# Fitting a helical minibinder to a TRZ/ATZ family protein

The surface our binder covers belongs to a TRZ/ATZ family protein from an Acholeplasmataceae bacterium. It combines strands, loops and a glycine-rich helix tip, with hydrophobic and charged side chains among them. All structures and binding effects here are inferred by computation, not observed.

Target: MKKIVLPILDDVKKELRARDYILLSGKLYTMRDAAHRRILEMKREGLKLPIGLENACIYYTGPTPKKNNRIGAIGPTTSYRMDSYMKELTNLNCTIGKGPRSEEVKNLAKTHHLIYLMAIGGLGAKLSLAVKSMELVAFPELGPEAIYELEVEDFPVIVAYDIYGNSIFTEGKSNER

Starting binder, 78 residues: NLEEILRELEEAKDSENMDDDLVRIFLELLDYLREEGDREDIYELIDIAENSEDADERLREMMRLAREVRRRIRARRQ

Predicted structure:
């Protein structure tokens, strides 16, 4: 089980394979559907973005902060919903979510080294301990879909798409090209 | 093999490191299903890993799936 610092260096990505279990430490930004749309609108208009997207690590989640001094639910949302945005976000470092994605997104892992990582459900306590802080950084009007900056330590993920075209969701046996 | 995976799942119930053990066993079962199972089994295993509410549910669901696969494989050998 390998400990990896975010953003993931390209040399490290070259050693990662689909099904690898890894622990991430560093910064993540939360982004869901509405946050993606808002970012792309600003990008197309040439506006200054509220976060640096170059080499950013995105976690597809919409945390629900409780007003009880605790971080709310932080489980992933279905990644497929964000697939249509990815043609304009090829400079990201990695994305974290759940579920299979389009062939276009799988190809971005090969062509742009934009690897896709699966968050693991049912690791609730371990996952909550991994999130050390959560700060609102953009689009507070979006509520749960606002962009939060997470600081994580030993955040557990499984590599879902590696940079060689392998997928944890495989369509065939390991001897296919 | 599938009998070994089932034994490991049973032992994980009492493990101090149940979460880590279940991820290791998930990967072993995934490898097994890629060789011996159906595509639907792989999708179901991944769904269990992504969507179970806690480690106890993930353990129970992985155990159920492994037992179903064992039953189907035994039936095919007759």
């Amino acid at each position: 089980m390998k400990k990896i610092v975010l953003p993931i260096l390209d040399d490290v990505k070259k050693e990662l394979r689909a099904r690898d279990y890894i622990l991430l430490s560093g910064k993540l930004y939360t982004m869901r559907d509405a946050a993606h749309r808002r970012i792309l609108e600003m990008k197309r208009e040439g506006l200054k973005l509220p976060i640096g997207l170059e080499n950013a690590c995105i976690y597809y989640t919409g945390p629900t902060p409780k007003k009880n001094n605790r971080i709310g639910a932080i489980g992933p949302t279905t990644s497929y919903r964000m697939d249509s945005y990815m043609k304009e976000l090829t400079n990201l470092n990695c994305t974290i979510g759940k579920g299979p994605r389009s062939e276009e997104v799988k190809n971005l892992a090969k062509t742009h080294h934009l690897i896709y990582l699966m968050a693991i459900g049912g690791l609730g306590a371990k996952l909550s301990l991994a999130v050390k802080s959560m700060e609102l950084v953009a689009f507070p009007e979006l509520g749960p879909e606002a962009i939060y900056e997470l600081e994580v330590e030993d955040f557990p993920v499984i590599v879902a798409y590696d940079i060689y075209g392998n997928s944890i969701f495989t369509e065939g046996k390991s001897n296919e090209r | 093999n599938l009998e070994e995976i089932l034994r490991e799942l049973e032992e994980a119930k009492d493990s101090e490191n149940m979460d880590d053990d279940l991820v290791r066993i998930f990967l072993e079962l995934l490898d097994y299903l890629r060789e011996e199972g159906d595509r639907e089994d792989i999708y179901e295993l991944i769904d269990i890993a992504e969507n179970s509410e806690d480690a106890d549910e993930r353990l129970r669901e992985m155990m159920r799936l492994a037992r179903e696969v064992r039953r189907r494989i035994r039936a095919r050998r007759q």

Each step is compared with the parent sequence, the best design so far, and only improvements are carried forward. Target residues are labelled as such; all others belong to the binder.

## Step 1

Might D19->E + D31->W make this a weaker binder?

Result: Yes, it is predicted to be weaker. D19 rests against target L123, whereas E19 only grazes target A125. On helix 2, D31 forms a salt bridge with target R19, which uncharged W31 cannot replace. The binder shifts, and either change could be responsible.

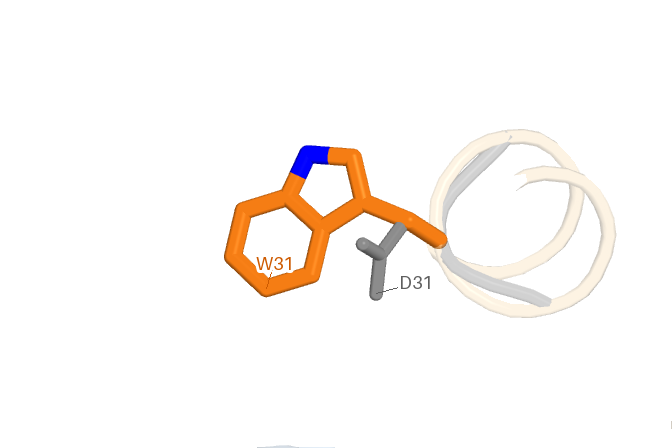
D31->W, with the old binder overlaid on the new pose and no target residue close enough to draw; close-ups show old side chains gray, new ones orange and target residues blue. Here and below, any dashes link polar atoms that lie close in one sampled model; only those that persist from model to model count as bonds in the text.

## Step 2

Does E50->T cost us any binding?

Result: No, it gains predicted binding and enters the parent sequence. On helix 3, T50 gives up glutamate's hydrogen bond to the target G99 backbone, keeps target K98 and M118, and adds target P76. As the binder shifts, V23 and F26 gain hydrophobic contacts while D20 loses polar ones. A compact side chain may allow a closer fit.

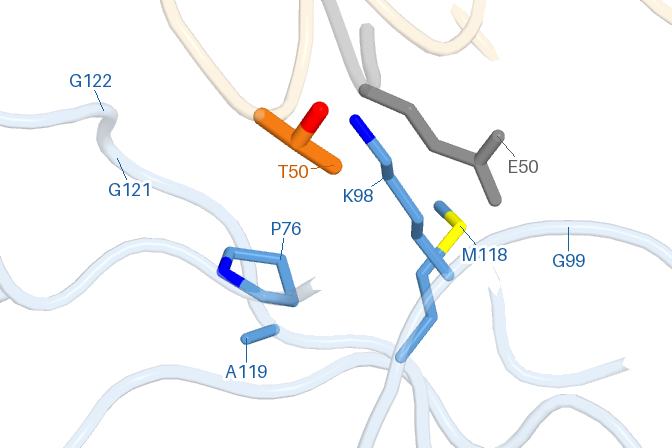
E50->T with target P76, K98, G99 and M118.

## Step 3

Say we engineer in D54->N: gain, loss or no real change?

Result: No real change is predicted. Loop residue D54 has no lasting target contact, and N54 merely brushes target G124, so this charge seems dispensable.

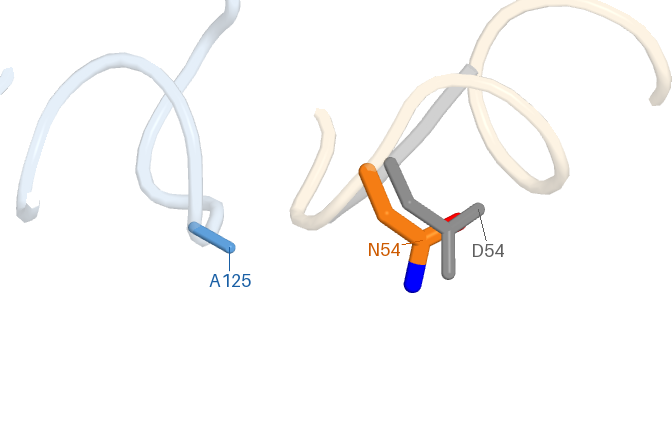
D54->N with target A125.

## Step 4

Before we order L27->K + A49->S, does it hurt binding?

Result: Yes, predicted binding suffers badly, and no reliable pose emerges. In the parent sequence, L27 lies against target R19, and A49 makes a backbone hydrogen bond with target G121. Lysine might repel the arginine, or serine might disturb the close backbone approach.

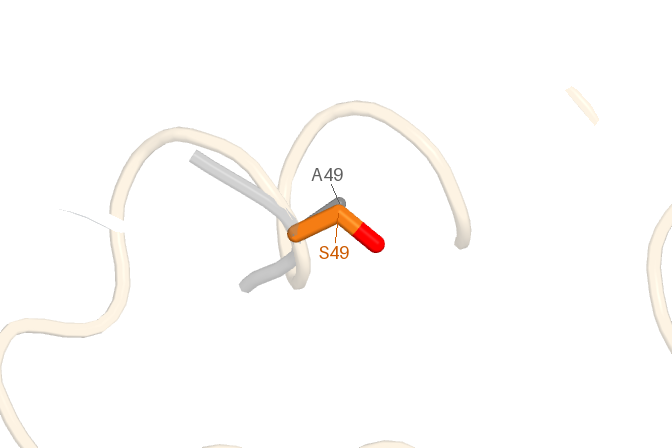
A49->S, with no target residue close enough to draw.

## Step 5

Does L6->I improve complementarity with the target?

Result: No, predicted binding worsens. Neither residue holds a target contact from helix 1, yet the pose moves and V23 loses target I158. Beta-branched isoleucine may alter the binder's own packing, but the contacts cannot settle that.

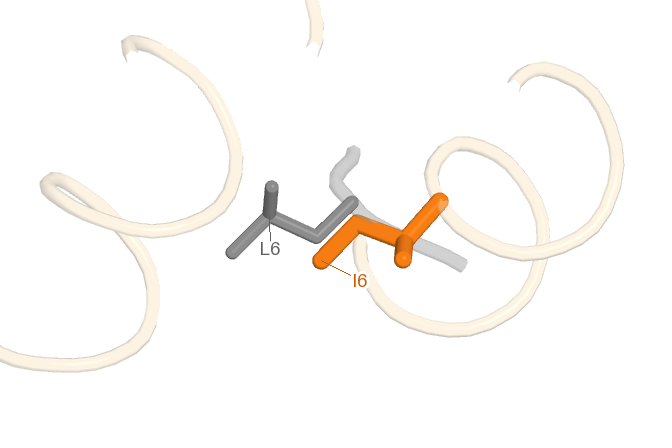
L6->I, with no target residue close enough to draw.

## Step 6

Would D41->S + A55->P weaken the binder?

Result: Not weaker, just about equivalent in the prediction. Neither position engages the target steadily, before or after. The binder shifts, trading contacts such as F26 on target M118 for others such as I42 on target F169.

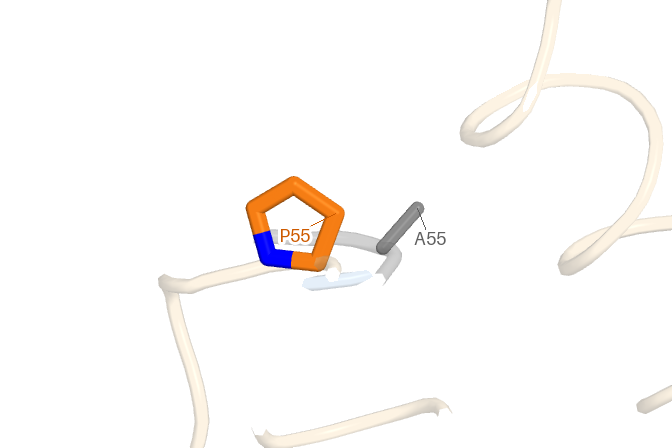
A55->P, with no target residue close enough to draw.

## Step 7

Is there a binding cost to L30->E + E53->R?

Result: Yes, a large predicted loss, with no dependable pose. In the parent sequence, L30 sits against target I168 and F169, and loop residue E53 pairs with target K66. Putting charge on that hydrophobic patch and reversing a salt-bridging charge are both plausible causes.

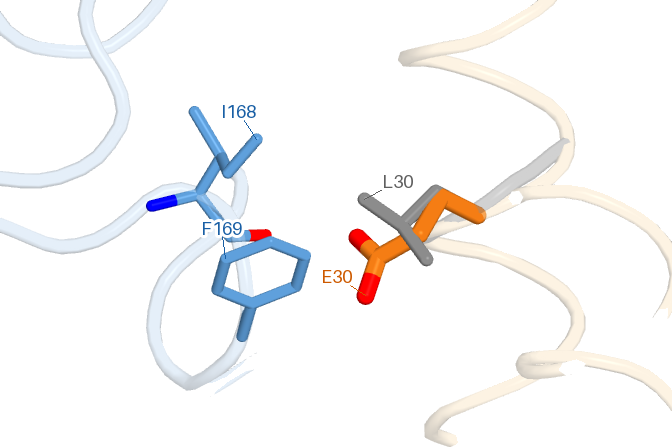
L30->E, overlaid on the earlier design's pose, with target I168 and F169.

## Step 8

Suppose we introduce E35->A: gain, loss or neither?

Result: A predicted loss. E35, on helix 2, only skims target K173, and A35 skims target G172 and K173. The pose shifts and R34 leaves target F169 and E171, but the faint contacts at position 35 do not explain why.

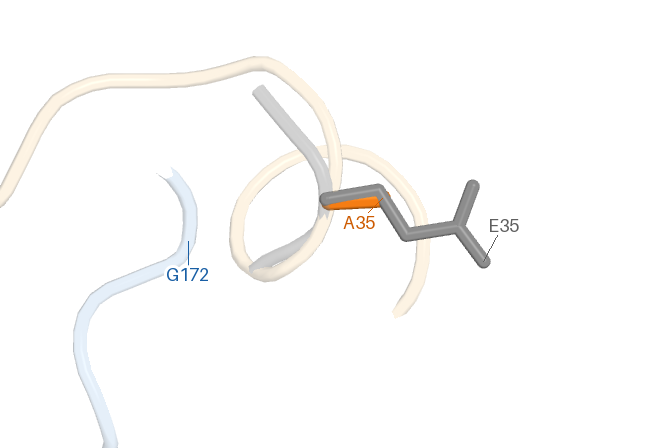
E35->A, with the old binder overlaid on the new pose, beside target G172.

## Step 9

Before D19->Q + I46->Q goes on the order sheet, does it hurt?

Result: Yes, predicted binding suffers. Q19 lacks the salt bridge D19 now makes with target K126. On helix 3, I46 nestles against target K98, G99 and F169, while polar Q46 hardly reaches the last two. Lost charge pairing and lost hydrophobic packing may both contribute.

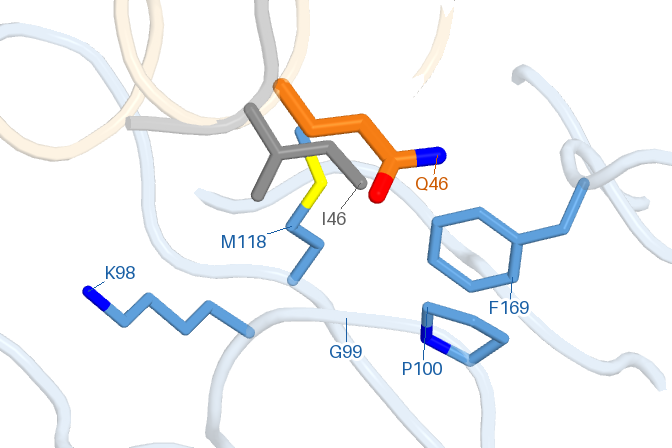
I46->Q with target K98, G99, P100, M118 and F169.

## Step 10

Does D31->N + N51->G make a better fit?

Result: No, predicted binding worsens. Neutral N31 reduces the salt bridge with target R19 to a glancing contact. G51 loses asparagine's light touch on target K98 and may loosen the end of helix 3; the backbone bond from A49 to target G121 also disappears.

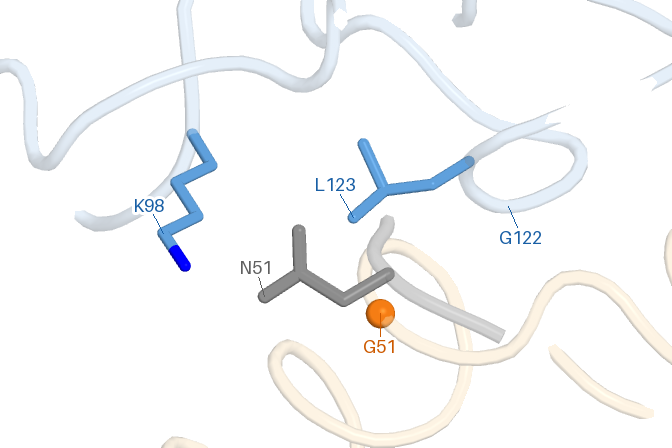
N51->G with target K98, G122 and L123.

## Step 11

Might Y43->M + R58->M leave us with a weaker binder?

Result: Stronger, in fact, by prediction, and both join the parent sequence. M43 keeps tyrosine's contact with target P100 and adds target F169. On helix 4, M58 exchanges arginine's hydrogen bond to the target G121 backbone for packing against target I120, G122 and L123. Flexible, nonpolar methionine plausibly suits both spots, though the pose also shifts and neither change is tested alone.

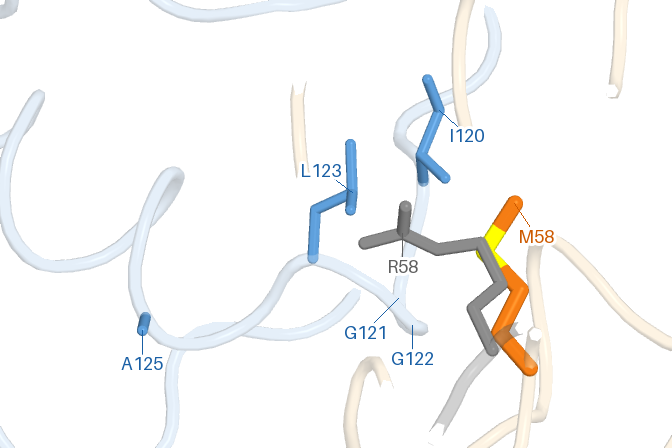
R58->M with target I120, G121, G122 and L123.

## Step 12

Does E53->H cost us anything?

Result: No cost; predicted binding holds. Both residues only graze target G121, suggesting that this loop position contributes little in the current pose.

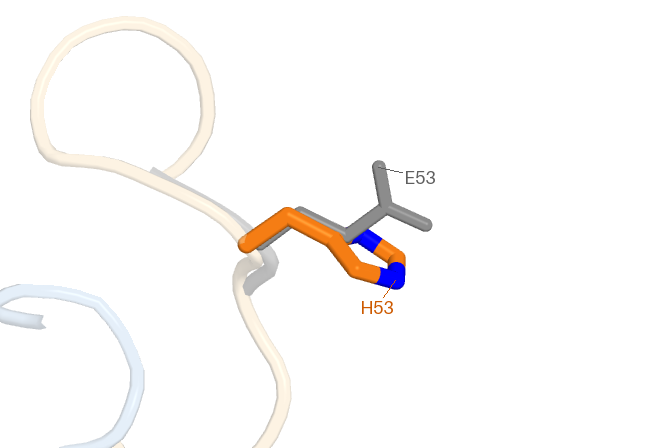
E53->H, with no target residue close enough to draw.

## Step 13

Say we make E36->D: gain, loss or no real change?

Result: No real change in modelled binding. The shorter acid, on helix 2, gives up only a marginal contact with target K173.

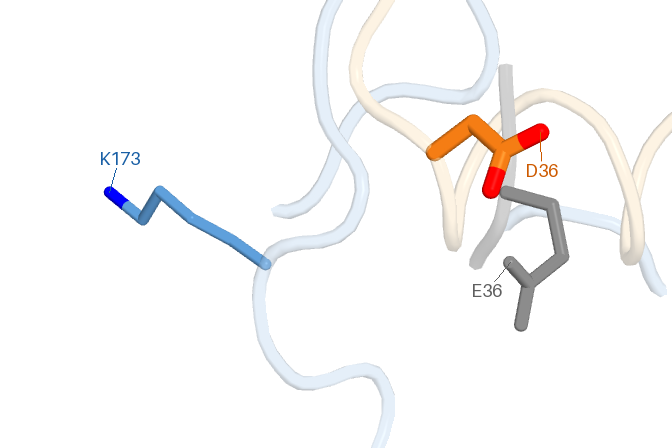
E36->D with target K173.

## Step 14

Before we order E40->I + E53->R, would binding suffer?

Result: No, the prediction is essentially neutral. Position 40 has no stable target contact either way, and R53 drops a faint one with target G121. This points toward L30->E as the trouble in step 7, although E53 had a salt bridge to lose then.

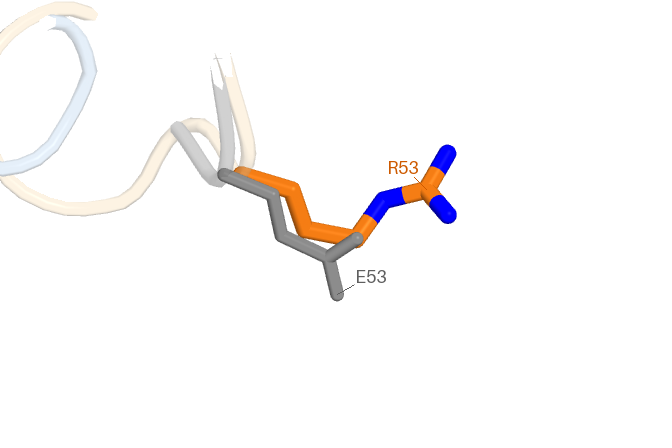
E53->R, with no target residue close enough to draw.

## Step 15

Does N51->P improve the interface?

Result: No, predicted binding worsens sharply. N51 now hydrogen-bonds to target K98; P51 makes no lasting contact, and neighbouring S52 loses its backbone bond with target G122. Proline, rigid and lacking a backbone NH, probably distorts the end of helix 3.

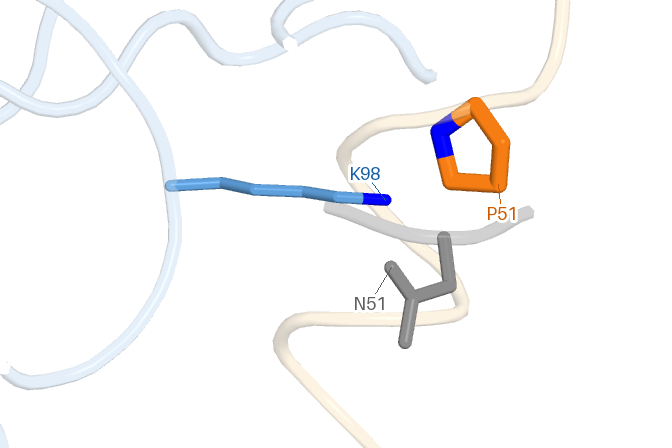
N51->P with target K98.

## Step 16

Could F26->Y + L30->M weaken binding?

Result: Yes, it is predicted to be far weaker. Y26 retains phenylalanine's contacts with target M118 and I158, but brings a hydroxyl to this nonpolar surface. M30 scarcely reaches target I168, where leucine packs. Either could matter, despite how conservative both look.

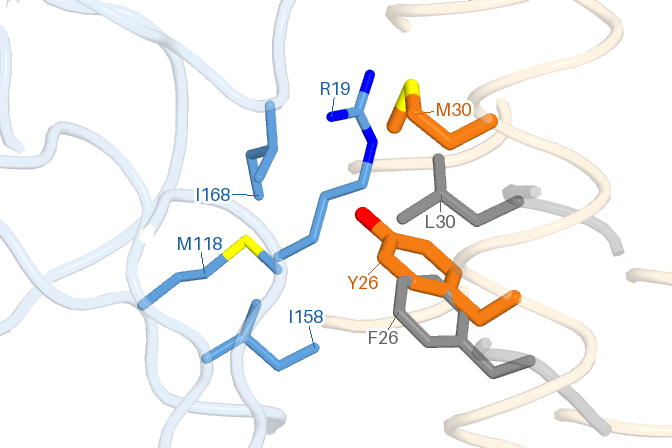
F26->Y + L30->M with target R19, M118, I158 and I168.

## Step 17

Does L27->S + R34->A cost us binding?

Result: Yes, much predicted binding is lost. L27 covers target R19 and Y21, and R34 lies along target R19 and E171. Their small replacements make only glancing contacts, probably leaving this side of helix 2 underfilled.

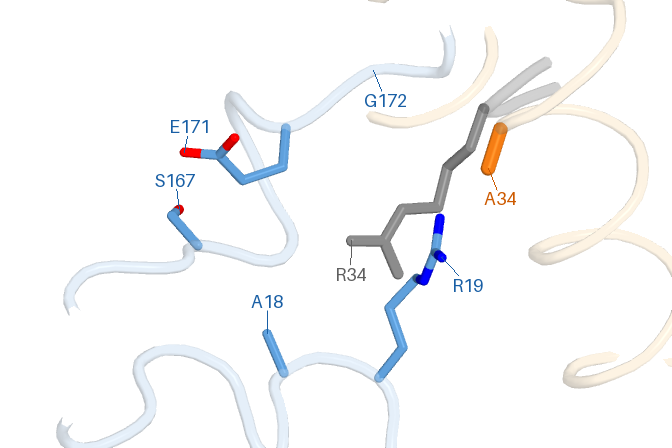
R34->A with target R19, S167, E171 and G172.

## Step 18

Say we engineer in N51->D + A55->P: gain, loss or neither?

Result: A predicted gain, and both are kept. D51 turns the hydrogen bond with target K98 into a salt bridge. P55 trades alanine's backbone bond with target G122 for packing on target L123, at the start of helix 4, where proline is readily accommodated. A55->P is part of a neutral pair in step 6, hinting that aspartate helps, but the parent sequence differs there.

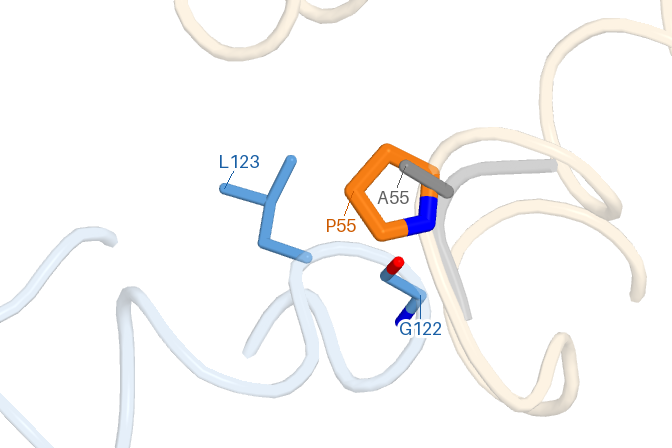
A55->P with target G122 and L123.

## What this target wants

The best design carries Y43->M + E50->T + N51->D + A55->P + R58->M. It has a confidently modelled interface and is predicted to bind far better than the start.

Final binder: NLEEILRELEEAKDSENMDDDLVRIFLELLDYLREEGDREDIMELIDIATDSEDPDEMLREMMRLAREVRRRIRARRQ

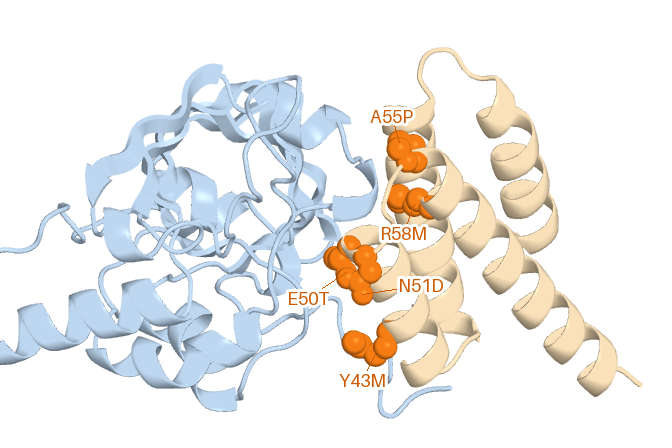
The final complex, with the target pale blue, the binder pale orange and the changed side chains as orange spheres.

The predictions favor a hydrophobic centre: V23, F26 and L27 across target Y21, M118, I120 and I158, with L30, I42, M43 and I46 on target I168 and F169. Compact T50 fits beside target K98 and M118, the only improvement traced to a single change.

Around that centre, they favor acids facing basic residues: D20 with target K126, D31 with target R19 and D51 with target K98. R34 bonds to the target S167 backbone. At the target's glycine-rich helix tip, A49 supplies backbone hydrogen bonds while P55 and M58 add nonpolar packing.

They disfavor proline at 51 and, on the evidence of paired changes, polar replacements in the centre, smaller side chains at 27 and 34, and removing the charge at 19 or 31. Positions 36, 40, 41, 53 and 54 appear more tolerant, but the predicted losses at 6 and 35 warn that a residue with little target contact is not automatically free to change.